Student: Which surface of the target does this nanobody cover? The target is an archaeal CdvA-like coiled-coil domain-containing protein.

Target: MESQGKPDIRQQVEASRGALKKLQLLIPGLRGYRQKEDIRVSDELLRNQVADRLDRAKANLNLLRKQMVSNNDLTNLGGLASLISQVQALSGEIRHAAQGYSGFVAPIQVTEDALNRLYDSDVTFVSTVFQFESSTAPSALTYNPTAPSSIQPAVSQLTAQVRDIREKWATRIEGMEDILLKK

Starting nanobody: QVQLQESGGGLVQAGGSLRLSCAASGNISGIAVWGWYRQAPGKERELVAGINFDGITDYADSVKGRFTISRDNAKNTVYLQMNSLKPEDTAVYYCAVLNLRPPGGSALAAYWGQGTQVTVSS

Tutor: A mostly helical patch, where the target's Leu20, Leu23, Leu26, Ile27, Pro28 and Phe130 offer hydrophobic surface beside its charged Arg53. Every structure here, and every gain or loss, is computed rather than measured. Numbering is sequential along each chain, not an antibody scheme, and residues are the binder's unless assigned to the target.

Student: What happens with glycine in place of Asp58 and phenylalanine in place of Leu98?

Tutor: Predicted binding is greatly reduced, and no reliable pose emerges. Asp58 in CDR2 originally lies against target Leu26, and Leu98 in CDR3 against target Leu23 and Gln24. Glycine may remove packing, while phenylalanine may crowd the helix.

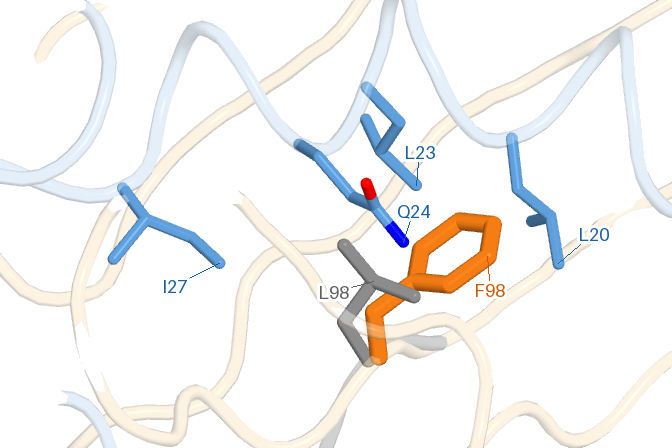
Phenylalanine (orange) in place of Leu98 (gray), overlaid on the earlier pose near target Leu23 and Gln24 (blue). These views use one predicted model apiece and draw its polar contacts as dashes; the description keeps to bonds found in a majority of the models.

Student: And valine in place of Trp34, with leucine in place of Asn52?

Tutor: This mutant ranks far worse, with no dependable pose. Asn52 in CDR2 hydrogen-bonds to the backbone of target Leu26, which a leucine side chain cannot do. Trp34 in CDR1 only grazes target Leu23 but may support the nanobody's fold.

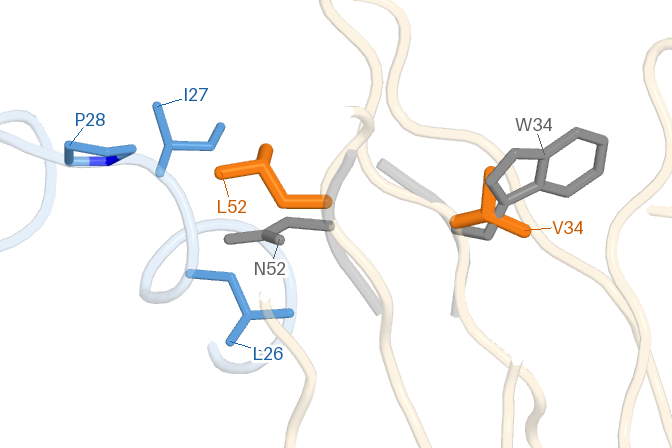
Leucine in place of Asn52 and valine in place of Trp34, with target Leu26, Ile27 and Pro28.

Student: What about phenylalanine in place of Ile31 and serine in place of Asp54?

Tutor: The predicted effect is strongly negative, leaving the binder's placement uncertain. Ile31 in CDR1 rests on target Phe130, where a ring might not fit. Neutral serine cannot keep the salt bridge from CDR2's Asp54 to target Arg53.

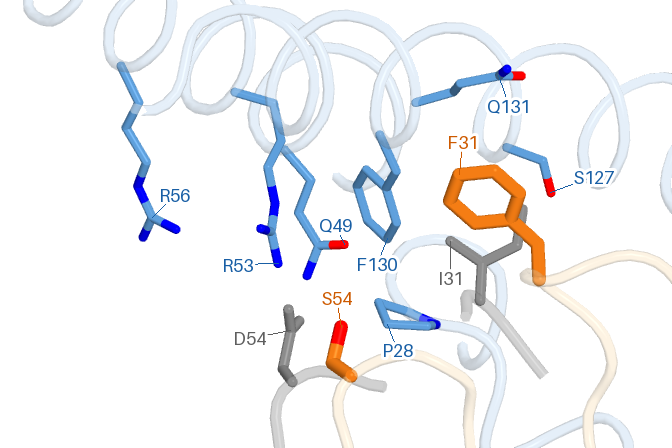
Phenylalanine in place of Ile31 and serine in place of Asp54, with target Arg53 and Phe130.

Student: How about leucine in place of Ile31 and methionine in place of Ile51?

Tutor: Predicted binding is improved, and both substitutions enter the running best. Position 31 still meets target Phe130, and position 51 in CDR2 still brushes target Leu26, so contacts don't explain the gain. Leucine's different branching may fit better, but neither substitution is isolated.

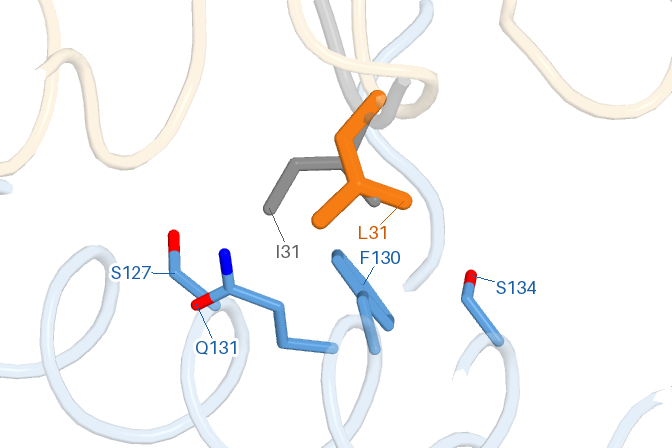
Leucine in place of Ile31, with target Phe130 and Ser134.

Student: Valine in place of Leu31, with glutamate in place of Phe53?

Tutor: That is expected to hurt badly, and yields no trustworthy pose. Leu31 and CDR2's Phe53 both cover target Phe130, with Phe53 also on target Pro28. Shortening one and charging the other probably spoils this hydrophobic cluster.

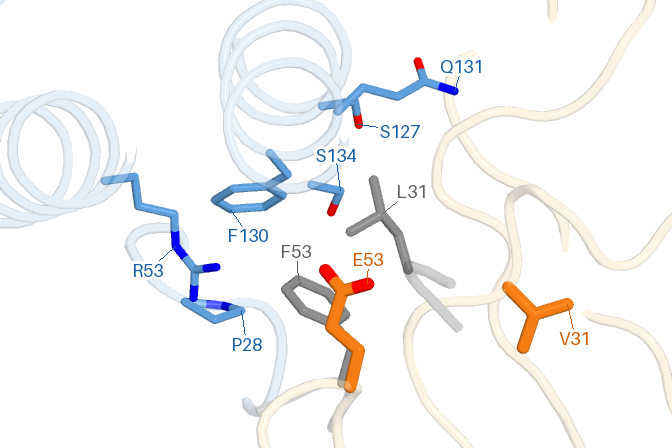
Glutamate in place of Phe53 and valine in place of Leu31, overlaid on the earlier pose near target Pro28 and Phe130.

Student: What of proline in place of Asp54 and valine in place of Leu98?

Tutor: It ranks far below the running best and cannot be placed reliably. Proline removes the charge facing target Arg53 and constrains the loop, while valine may fall short of target Leu23 and Gln24.

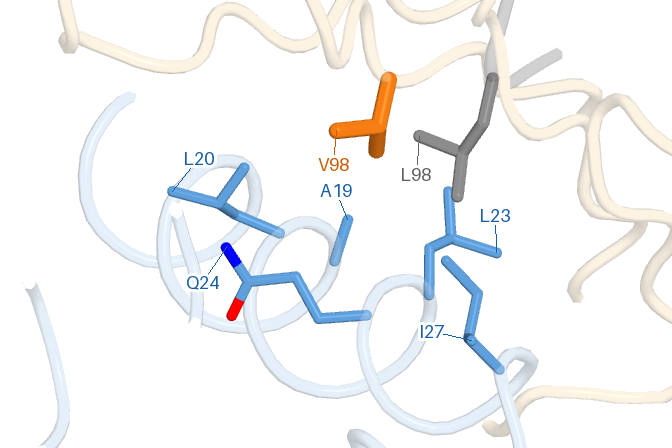
Valine in place of Leu98, with target Leu23 and Gln24.

Student: And valine in place of Leu31, now with leucine in place of Gly50?

Tutor: Predicted binding drops sharply, with no clear pose. Gly50 in CDR2 sits just within reach of target Leu23 and Leu26, perhaps leaving no room for a side chain. Valine may also cover target Phe130 less well.

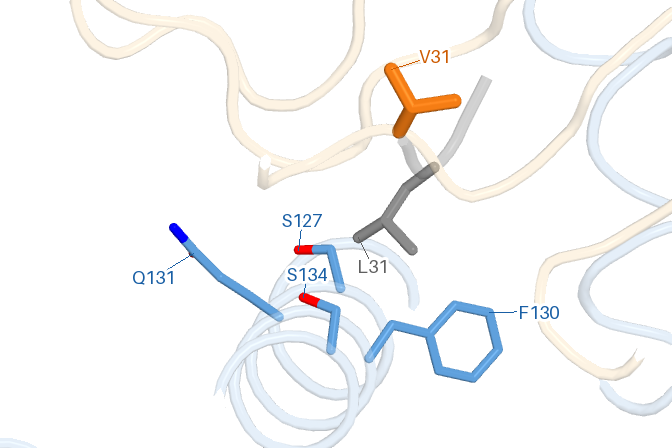
Valine in place of Leu31, with target Phe130 and Gln131.

Student: Isoleucine in place of Leu31, plus leucine in place of Asp54?

Tutor: The mutant ranks far worse, its pose unresolved. Isoleucine already reaches target Phe130 in the starting design, so the lost charge opposite target Arg53 is a plausible cause, though both substitutions could contribute.

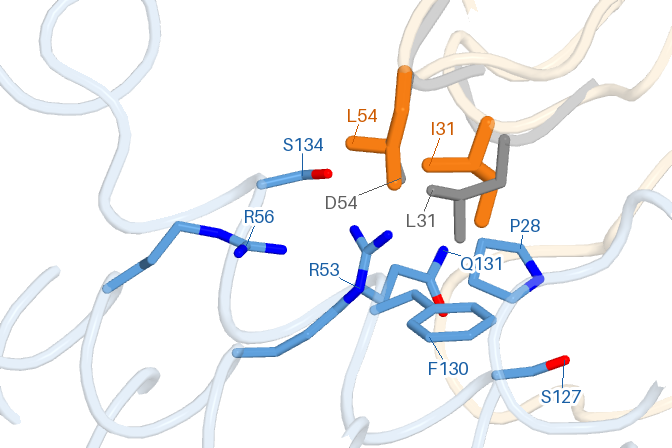
Isoleucine in place of Leu31 and leucine in place of Asp54, overlaid on the earlier pose near target Arg53 and Phe130.

Student: What comes of proline in place of Gly50 and valine in place of Leu100?

Tutor: A large predicted loss, without a credible pose. In the running best, CDR3's Leu100 spans target Ile27 and Phe130. Valine may be too short for that, and proline may distort the strand beside target Leu23 and Leu26.

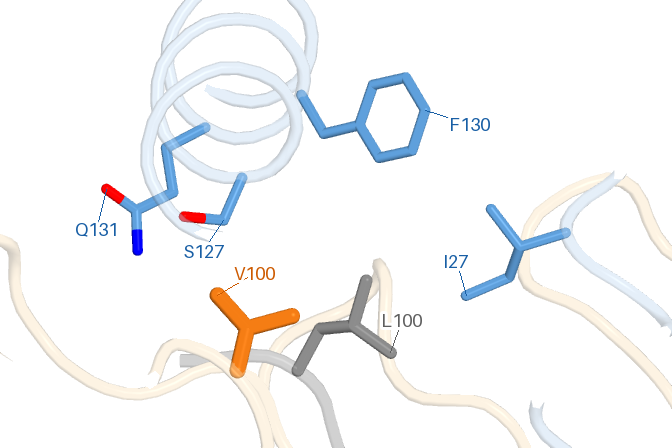
Valine in place of Leu100, with target Ile27 and Phe130.

Student: And glutamate in place of Asp54, with glutamine in place of Leu100?

Tutor: Predicted binding is reduced. Glutamate keeps the charge but leans on target Pro28 instead of pairing with target Arg53, suggesting that length matters too. Polar glutamine leaves target Ile27 and Phe130 and only skims target Ser127 and Gln131. Leu108 gains contact with target Ser127, apparently too little to compensate.

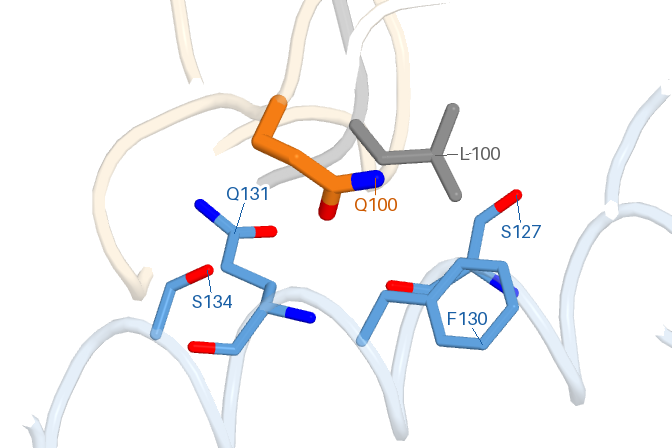
Glutamine in place of Leu100, with the old binder overlaid on the new pose near target Ser127, Phe130 and Gln131.

Student: How about histidine in place of Met51 and phenylalanine in place of Leu108?

Tutor: This ranks better, and both carry forward into the running best. In CDR3, Leu108 rests only on target Ile27, whereas the broader ring also covers target Ser127 and Phe130. Target Gln131 gains packing from Leu100 and a hydrogen bond from Pro102's backbone. His51, like methionine, hardly meets target Leu26, so the contacts point toward the ring without isolating it.

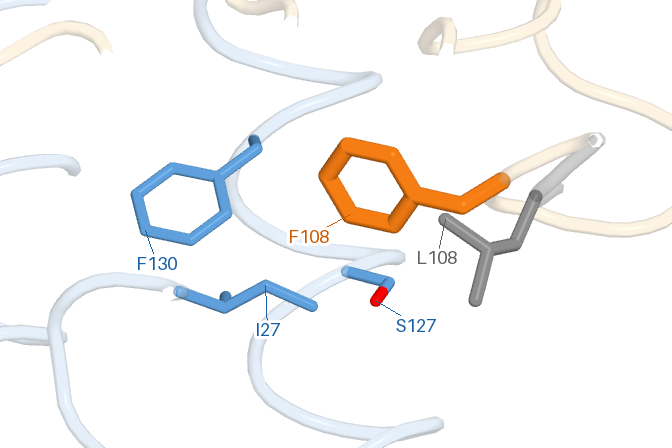
Phenylalanine in place of Leu108, with the old binder overlaid on the new pose near target Ile27, Ser127 and Phe130.

Student: Threonine in place of Ala107 and serine in place of Phe108?

Tutor: The predicted effect is strongly negative. Small, polar serine loses the ring's packing and merely grazes target Ser127, while threonine trades alanine's contact there for a faint one with target Thr124. The pose shifts, and although Leu31 gains target Gln131, contacts from Phe53, Asp58 and Leu100 are lost.

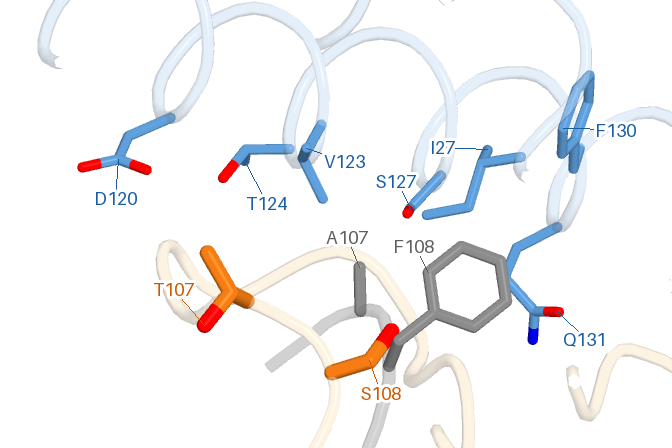
Serine in place of Phe108 and threonine in place of Ala107, with target Ile27, Thr124, Ser127 and Phe130.

Student: What about leucine in place of Phe53 and tyrosine in place of Phe108?

Tutor: Predicted binding is much reduced. Leucine keeps target Pro28 and Phe130 but loses Phe53's contact with target Arg53. Tyrosine moves to target Gln24 and Val123, hydrogen-bonding to the former, perhaps because its hydroxyl needs a polar partner. The binder shifts, and Leu100, Arg101 and Pro102 lose their hold on target Gln131.

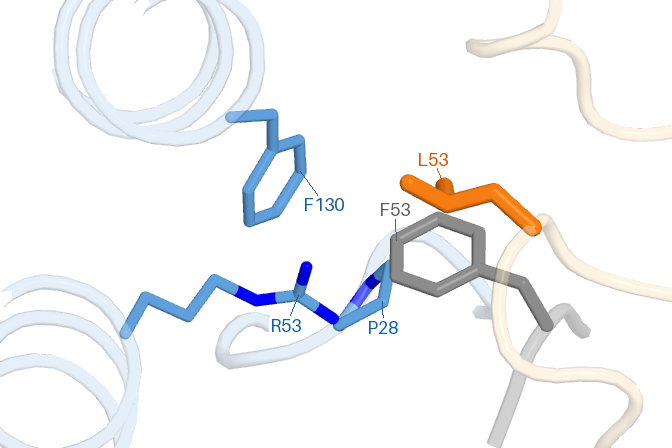
Leucine in place of Phe53, with target Pro28, Arg53 and Phe130.

Student: And arginine in place of both Pro102 and Ser106?

Tutor: That ranks far worse, with no convincing pose. Pro102's backbone hydrogen-bonds to target Gln131, which Ser106 lightly touches. Losing proline may loosen CDR3, and two long cationic side chains may be hard to accommodate.

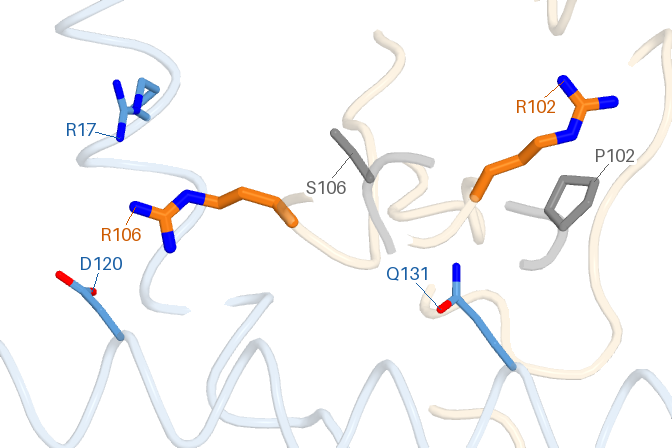
Arginine in place of Pro102 and Ser106, overlaid on the earlier pose near target Arg17, Asp120 and Gln131.

Student: Isoleucine in place of Leu31, with arginine in place of Gly50?

Tutor: The pair is expected to hurt greatly, and the pose is uncertain. Leu31 now lies against target Phe130 and Ser134, a fit isoleucine may disturb. Arginine probably forces bulk and charge beside target Leu23 and Leu26.

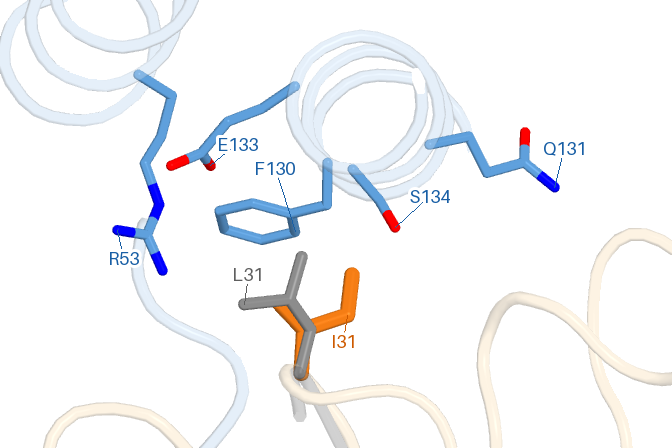
Isoleucine in place of Leu31, overlaid on the earlier pose near target Phe130 and Ser134.

Student: What if isoleucine in place of Leu31 comes with serine in place of Ala107?

Tutor: Predicted binding falls steeply. Isoleucine keeps target Phe130 but loses target Ser134, and serine only brushes target Ser127. The pose moves, taking Pro103 off target Gln131. Even modest changes in branching or polarity seem to upset this edge.

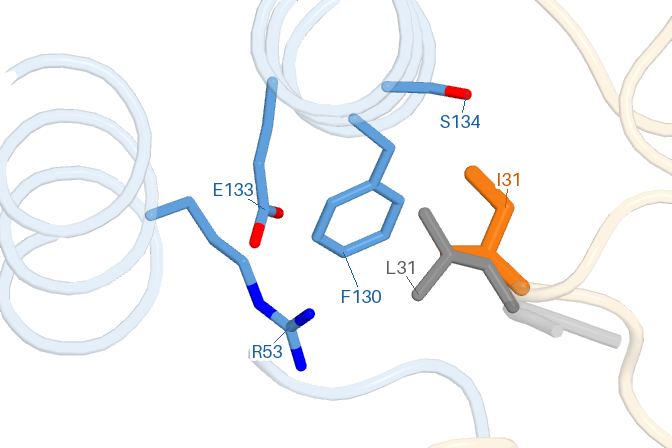
Isoleucine in place of Leu31, with target Phe130, Glu133 and Ser134.

Student: And tyrosine in place of Gly35, with aspartate in place of Phe53?

Tutor: It ranks far worse and has no reliable placement. Gly35 in CDR1 is close to target Leu23, where tyrosine may clash. Aspartate probably cannot replace the ring's broad contact with target Pro28, Arg53 and Phe130.

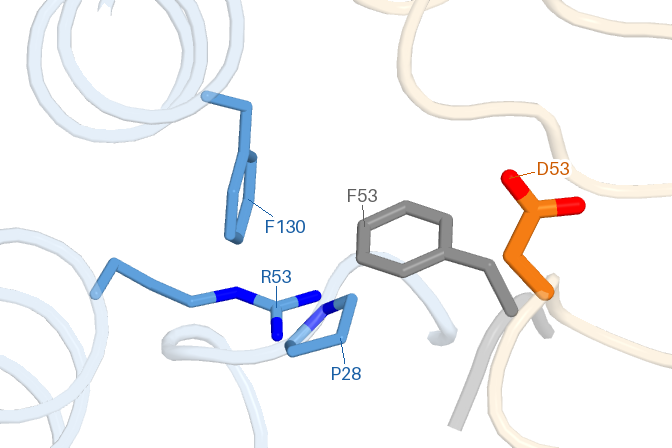
Aspartate in place of Phe53, overlaid on the earlier pose near target Pro28, Arg53 and Phe130.

Student: Which design is best overall?

Tutor: The one with leucine in place of Ile31, histidine in place of Ile51 and phenylalanine in place of Leu108. It ranks far better than the start, with moderate confidence in its predicted interface.

Its sequence: QVQLQESGGGLVQAGGSLRLSCAASGNISGLAVWGWYRQAPGKERELVAGHNFDGITDYADSVKGRFTISRDNAKNTVYLQMNSLKPEDTAVYYCAVLNLRPPGGSAFAAYWGQGTQVTVSS

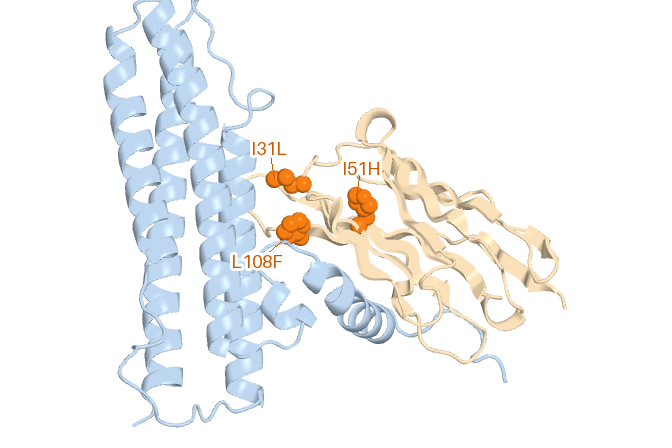
The final complex, with the target pale blue, the binder pale orange and side chains differing from the start as orange spheres.

Student: So what does this target want from a binder?

Tutor: The predictions favor closely fitted hydrophobic side chains around target Phe130: leucine at 31 and 100, and phenylalanine at 53 and 108. Leu98 covers target Leu23 and Ile27, while framework residues Tyr37, Leu47 and Trp112, untested here, line the same stretch. Favored polar contacts are short, acidic Asp54 against target Arg53 and Arg56, Asn52 to the backbone of target Leu26, and the CDR3 backbone to target Gln131.

Because substitutions come in pairs, individual preferences remain inferences. Still, the predictions favor keeping glycine at 35 and 50, alanine at 107 and proline at 102, and avoiding shorter, more polar or charged replacements in the hydrophobic cluster.